The target was a metallophosphoesterase from Peptostreptococcus.

Target sequence: MIYITGDIHGWEGIGTRLSYSKNKTREKLNENDLLIVLGDFGVVWNGNKADNYWLDWLNNKPFTTLFIDGNHENFNLLNQYPIAKFKGGKVHKIRDNVLHLMRGEIFEIEGKSFFCMGGAESIDKVYRKENISWWKEELPNYRELTNGLESLSECNNKVDYILTHCFIKDFENSIFNRAYDNYLLDYFNDIKINVKYDKWFFGHYHKDLEYDEKHVCVYKKIIRLD

Starting nanobody, numbered sequentially along the chain: QVQLQESGGGLVQPGGSLRLSCAASGLTISDKTMSWYRQAPGKERELVATTSDDGGSTQYADSVKGRFTISRDNAKNTVSLQMNSLKPEDTAVYYCNLRLQLGTFSIDYWGQGTQVTVSS

This is the structural model for those sequences.
């Protein structure tokens, strides 16, 4: 089974959301289950013993942890992990059981296609230090956006699911009464208009909200895909 | 990685024929706009023929209309240009082009070109 959740933000989100002892009323995920985190994973951050403890903890779970990147990842560390193939798309292999779904890739999982595009723009980057607590790689570059279009074209611009961290400008305007312009929101708007899909899940906004029947913002909930 | 490889160029006498071929790899050509361009020495690259898969539409430059035929084979991932009744003015490097477009975002891919020389 495929499960989806939003921003984890490192060890605290792992403990409160994924710990079996705290979630005894939840269905226990097994070796046939996949958990997809919609960015801001937060466990590829310092590259220290604490990060490695939680990566190893997830790696030792029976289920596979997948994540797309958000705007709160250490992209220098993330991009050092080896690239591998998983379900027809490219991943960074963080651990055997912890995989980063790379930007612009399509994955075939349980007979469903998933288009993935991580990244978002940080609104607080003025208070952070480049290459320490913020990276310009938080936004997809031209090559990654091109990879997305190439992947979608190979599926005739049709997938079952879209997984992103952020969403479109109209959504940001609807919840904040203002959104900053950036090319990623425009790119996602082109996808919304020109690609056929069943559902689009995104994180980033720290809300569990159905925007409409096809577009779902996910934060703390764990959604089972049927 | 997307690559286009042209072939079929060469030396031909006026009134002769050539068939150019373009093999695509890294993307399928289905539902994409495919074109042939040419560039003669000292001139700008110009459109020769284009075909889209959205309605089977084809378009030709006035200078080649009635003499050249663009065709595609989606199964072989190739596009071809049949050039008949060749003239010295058709002498150029011929380039294959693939356009990928989604809304406001577009990408053009080019081959390396193949030389066509029409000379008596």
């Amino acid at each position: 089974m495929i499960y989806i959740t939003g921003d984890i933000h490192g060890w605290e989100g792992i403990g409160t959301r994924l710990s079996y002892s705290k979630n005894k009323t939840r269905e226990k995920l097994n070796e046939n289950d996949l958990l997809i985190v919609l960015g801001d994973f937060g466990v590829v951050w310092n590259g220290n013993k604490a990060d490695n403890y939680w990566l190893d903890w997830l790696n030792n779970k029976p289920f596979t942890t997948l994540f797309i990147d958000g705007n709160h990842e250490n992209f220098n560390l993330l991009n050092q992990y080896p690239i591998a193939k998983f379900k027809g798309g490219k991943v960074h292999k963080i651990r055997d059981n912890v995989l980063h779904l790379m930007r612009g890739e399509i994955f075939e999982i349980e007979g469903k296609s998933f288009f993935c595009m991580g990244g978002a723009e940080s609104i607080d980057k003025v208070y952070r230090k480049e290459n320490i607590s913020w990276w310009k790689e938080e936004l997809p570059n031209y090559r990654e956006l091109t990879n997305g279009l190439e992947s979608l074209s190979e599926c005739n611009n049709k997938v079952d699911y879209i997984l992103t961290h952020c969403f479109i400008k109209d959504f940001e305007n609807s919840i904040f009464n203002r959104a900053y312009d950036n090319y990623l929101l425009d790119y996602f708007n082109d996808i919304k208009i020109n690609v056929k899909y069943d559902k689009w899940f995104f994180g980033h906004y720290h809300k569990d909200l159905e925007y409409d029947e096809k577009h779902v913002c996910v934060y703390k909930k764990i959604i089972r895909l049927d | 990685q997307v690559q286009l490889q042209e072939s079929g160029g060469g030396l031909v006498q006026p009134g002769g024929s050539l068939r150019l071929s373009c093999a695509a790899s890294g993307l399928t050509i289905s539902d994409k706009t495919m074109s042939w361009y040419r560039q003669a020495p000292g001139k700008e690259r110009e459109l020769v023929a284009t075909t889209s898969d959205d309605g089977g539409s084809t378009q030709y430059a006035d200078s080649v209309k009635g003499r050249f035929t663009i065709s595609r084979d989606n199964a072989k991932n190739t596009v071809s240009l049949q050039m008949n009744s060749l003239k010295p003015e058709d002498t150029a490097v011929y380039y294959c082009n693939l356009r990928l477009q989604l809304g406001t975002f577009s990408i053009d891919y080019w081959g390396q070109g193949t030389q066509v020389t029409v000379s008596s």

All structures and outcomes here were computed, and none was checked by experiment.

The T104I variant was predicted to bind far more weakly than the incumbent, the starting nanobody. In CDR3, T104 had hydrogen-bonded to target D190 through both backbone and side chain. Isoleucine has no hydroxyl to offer a carboxylate, which may partly explain why the variant could not be placed reliably on the target.

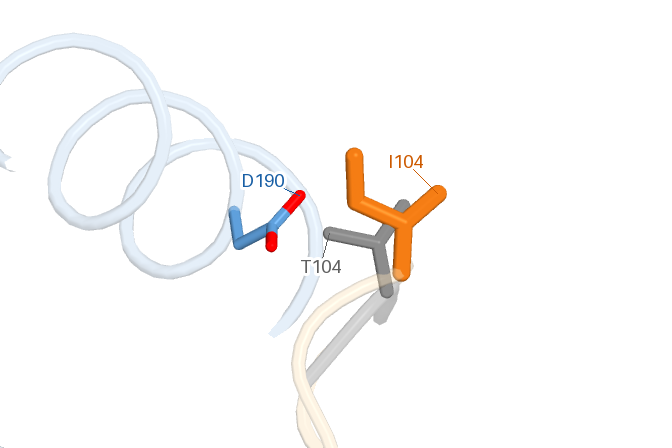
T104I beside target D190, with the old side chain gray, the new one orange and target residues blue. Only one of the repeated predictions is pictured each time, with dashes for its possible hydrogen bonds; a bond that most other predictions lack is treated as absent in the text.

With G103L and F105M together, the modelled interaction lost much of its strength. These CDR3 residues had only grazed the target, G103 at D190 and N194, and F105 at L149 and D190. No dependable binding geometry emerged, and neither change could be blamed individually.

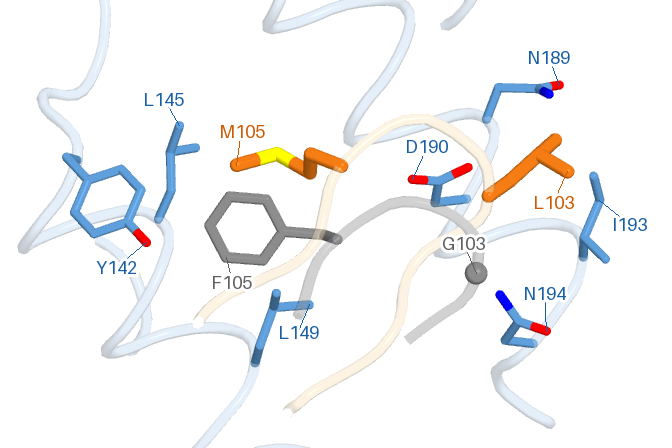
G103L and F105M with target residues including L149, D190 and N194.

The predicted effect of I107V on affinity was beneficial. In CDR3, I107 had rested against target T146, while the shorter valine met both T146 and L149. Binder L102 gained contact with target D190, and the F105 backbone hydrogen-bonded to it, suggesting that the loop had settled differently. Binder L27, T28 and L102 lost packing against target E150, E154 and N194, respectively. This variant became the incumbent.

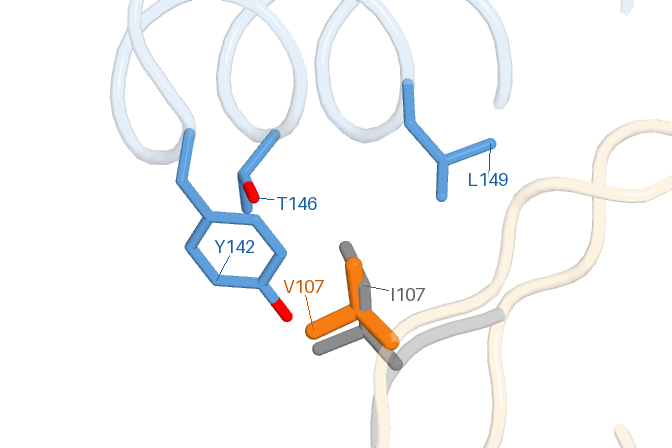
I107V with target Y142, T146 and L149.

L102R seemed, in the prediction, to leave affinity far lower. The CDR3 leucine had nestled among target L149, Y187, D190 and I191, and the arginine variant had no trustworthy placement. A long, charged side chain probably suited this largely hydrophobic patch poorly.

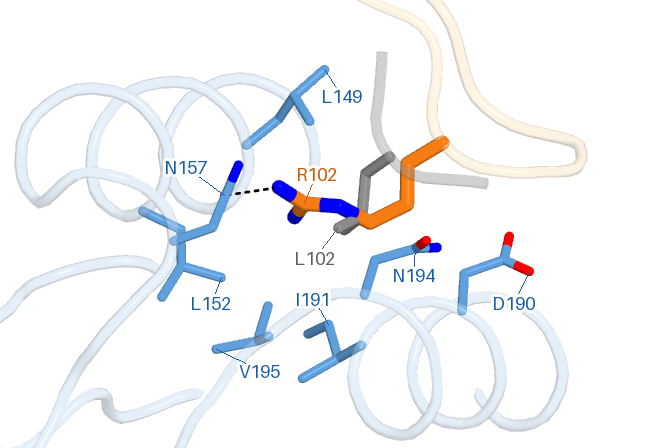
L102R with target residues including L149, D190 and I191.

With G103R and T104S, the binder was predicted to bind much less tightly. G103 had skimmed target D190 and N194, and T104 had hydrogen-bonded to D190, but the new complex was too uncertain to read. Both variants replacing G103 had fared badly, hinting that the loop needed glycine's smallness or flexibility, though each carried a second change.

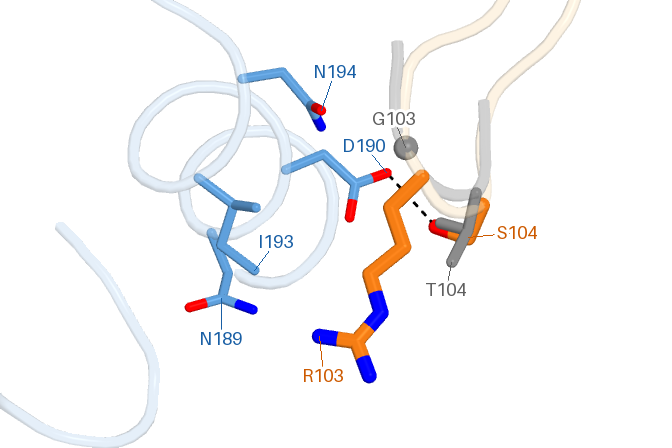
G103R and T104S with target N189, D190, I193 and N194.

Predicted binding after S30R and S106R was improved. Position 30 in CDR1 made no lasting target contact before or after, while position 106 in CDR3 went from brushing target Y142 and L149 to brushing only Y142. Binder L27 and T28 regained their packing against target E150 and E154, and binder K32 recovered a salt bridge to E154. Added positive charge may have suited this acidic surface, but the arginines' own contacts did not explain the gain. Both were carried forward in the new incumbent.

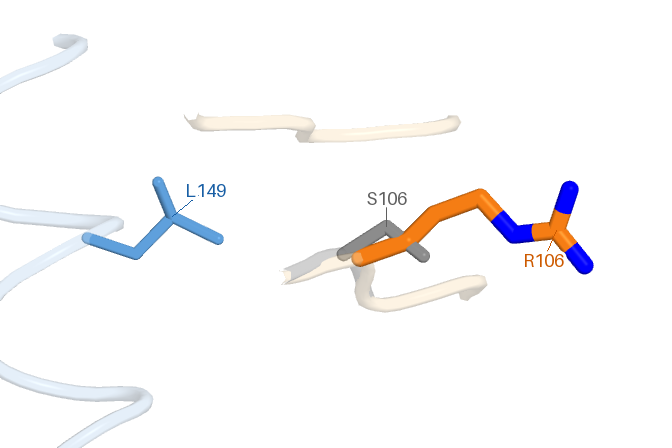
S106R with target L149.

The V107M variant's computed binding was weaker than the incumbent's. Methionine kept target T146 but exchanged L149 for Y142. Since valine had also outperformed isoleucine, a compact side chain appeared to fit here best.

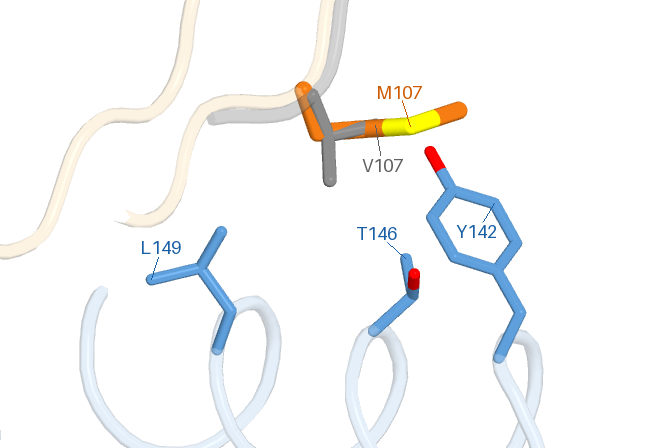
V107M with target Y142, T146 and L149.

The modelled interaction lost strength with Y109N. The CDR3 tyrosine had hydrogen-bonded to target E150, whereas asparagine, probably too short, scarcely reached it. Binder V2 gained contact with E150, but binder T28 lost its packing against target E154.

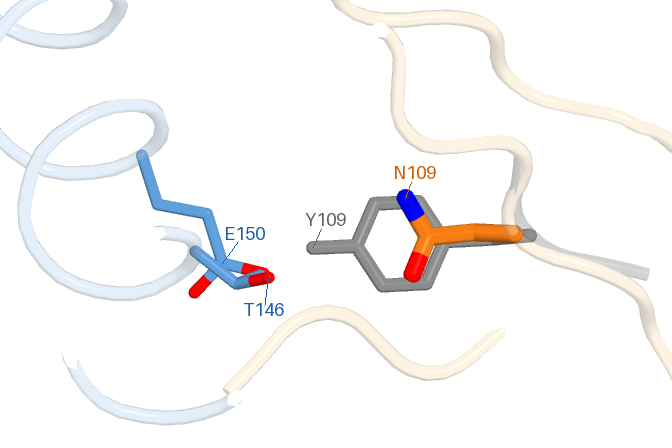
Y109N with target T146 and E150.

The expected effect of T104P on affinity was severely detrimental, and the variant could not be positioned with any certainty. Proline has neither a hydroxyl nor a backbone NH, so it was unlikely to reproduce threonine's hydrogen bonds to target D190, and its ring may have distorted the loop.

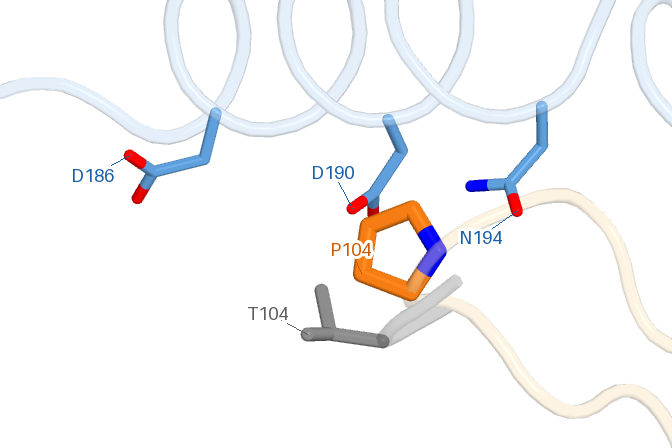
T104P laid onto the earlier design's pose, with target D186, D190 and N194.

T104V appeared to leave predicted affinity lower. Valine, close to threonine in shape, kept the backbone hydrogen bond to target D190 but lost the side-chain one, and binder T28 lost packing against target E154. This pointed to a role for the hydroxyl itself, with the bulkier isoleucine perhaps having fitted poorly as well.

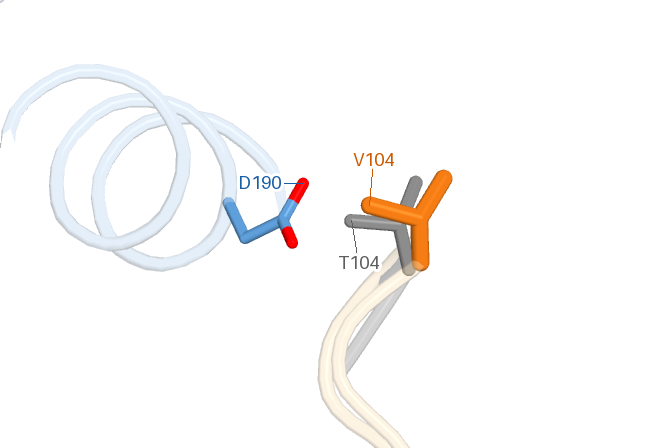
T104V with target D190.

With L100V and Y109F, the binder was predicted to hold the target far less tightly. In CDR3, L100 had lain against target L149 and E150, and valine reached only L149. F109 touched target T146 and E150 but could not make tyrosine's hydrogen bond. Binder V2 gained contact with E150, while binder L27 lost it, and T28 lost its packing and side-chain hydrogen bond with target E154. The hold on both glutamates seemed to have loosened, though the two changes could not be separated.

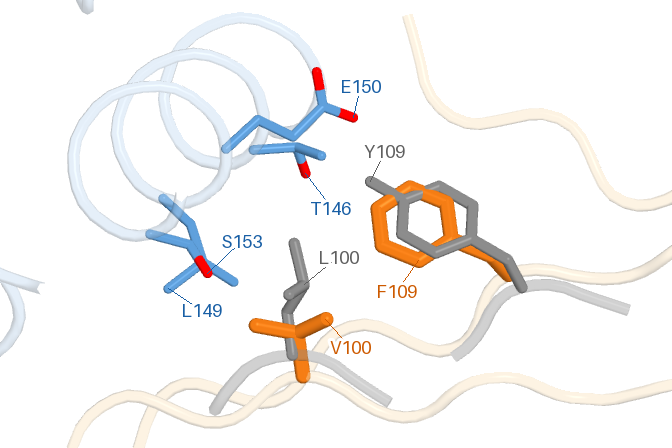
L100V and Y109F with target T146, L149, E150 and S153.

Computed binding after T104S and R106Y was reduced. Serine preserved threonine's hydrogen bonds to target D190, and Y106 lightly touched target Y142 and L149, where arginine had grazed only Y142. These contacts did not explain the decline, which could have reflected the loss of threonine's methyl group, arginine's charge or both.

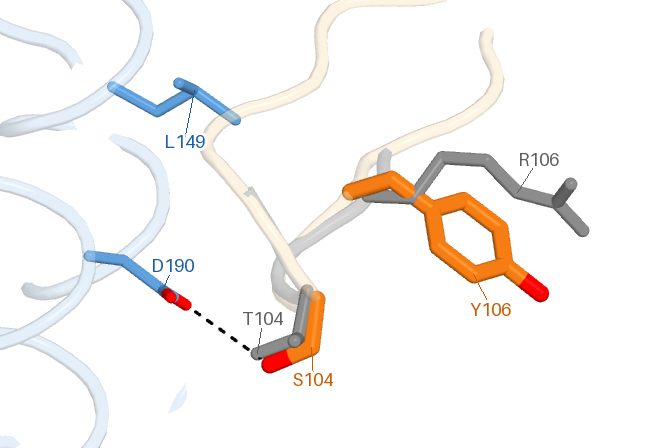
T104S and R106Y with target L149 and D190.

The F105L variant's predicted binding was on par with the incumbent's. F105 had by now spread across target Y142, L145, T146, L149 and Y187, with a backbone hydrogen bond to D190. Leucine lost that bond and lay against L149, Y187 and D190. Binder K32 traded its salt bridge with target E154 for a hydrogen bond to S153, and contacts shifted at binder L102, T104 and V107. A smaller hydrophobic residue thus seemed tolerable, but the incumbent kept F105.

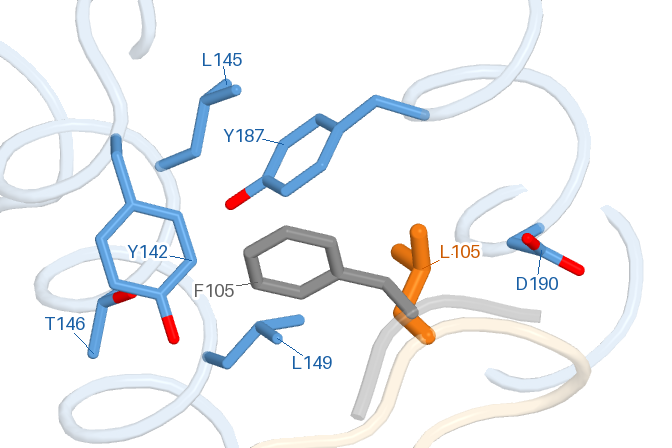
F105L with target Y142, L145, T146, L149, Y187 and D190.

The interaction lost predicted strength with L102H. Histidine kept target L149, gave up D190 and I191, and met L152 and N194, with a hydrogen bond to N157. Binder T28 also lost packing against target E154. As with arginine, a more polar side chain seemed a poor substitute for leucine, even with a new hydrogen bond.

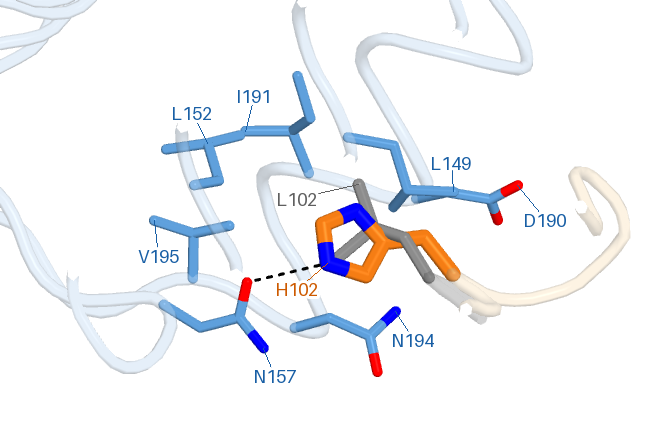
L102H with target residues including L149, L152, N157, I191 and N194.

The computed effect of D31N on affinity was beneficial. In CDR1, D31 had made only slight contact with N156 in a target loop, and asparagine hydrogen-bonded to it. The amide can donate a hydrogen bond where a carboxylate cannot, and removing a negative charge may also have helped near the acidic helix. This variant became the incumbent.

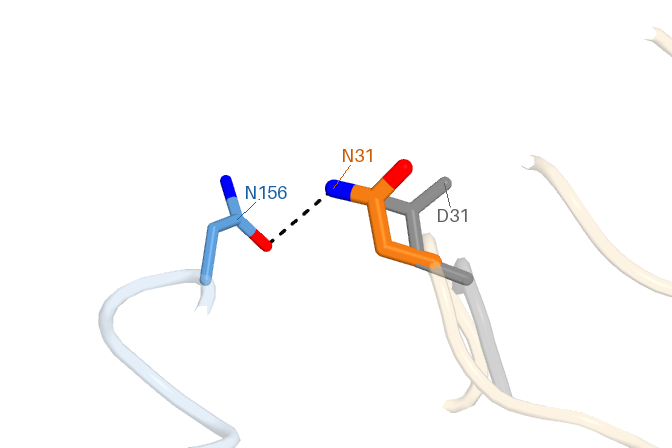
D31N with target N156.

L100F seemed to leave modelled affinity far lower. Phenylalanine kept leucine's contacts with target L149 and E150 and added S153. Binder K32 lost its packing against S153, while binder L102 gained target V195. The ring may have crowded K32, although these modest shifts did not explain so large a drop.

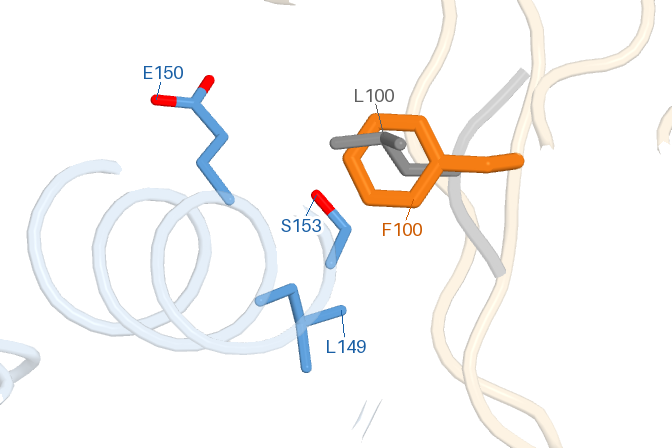
L100F with target L149, E150 and S153.

The best design overall carried S30R, D31N, S106R and I107V. It was predicted to bind far better than the starting nanobody, with a confidently modelled interface.

Final sequence: QVQLQESGGGLVQPGGSLRLSCAASGLTIRNKTMSWYRQAPGKERELVATTSDDGGSTQYADSVKGRFTISRDNAKNTVSLQMNSLKPEDTAVYYCNLRLQLGTFRVDYWGQGTQVTVSS

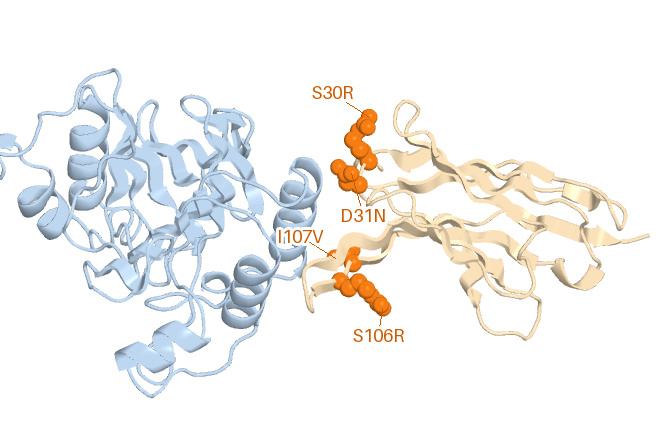
The final complex, with the target pale blue, the binder pale orange and side chains that differ from the start as orange spheres.

On this mostly helical site, the predictions favored hydrophobic CDR3 side chains of the right size around target L149: leucine at binder positions 100 and 102, phenylalanine or leucine at 105, and a compact valine at 107. Around that core, they favored polar partners for the target's acidic residues, with binder T104 hydrogen-bonding to D190 and binder Y109 to E150. In CDR1, they favored asparagine at 31, facing target N156. Binder L27, T28 and K32 engaged target E150, S153 and E154 but were never varied, and the arginines at 30 and 106 were supported only as a pair.

The predictions argued against removing the hydroxyl at binder position 104, putting polar or charged residues at 102, enlarging 100 or 107, and shortening 109. Replacing G103, shrinking L100 and removing only the Y109 hydroxyl also looked risky, though each was tried only alongside another change.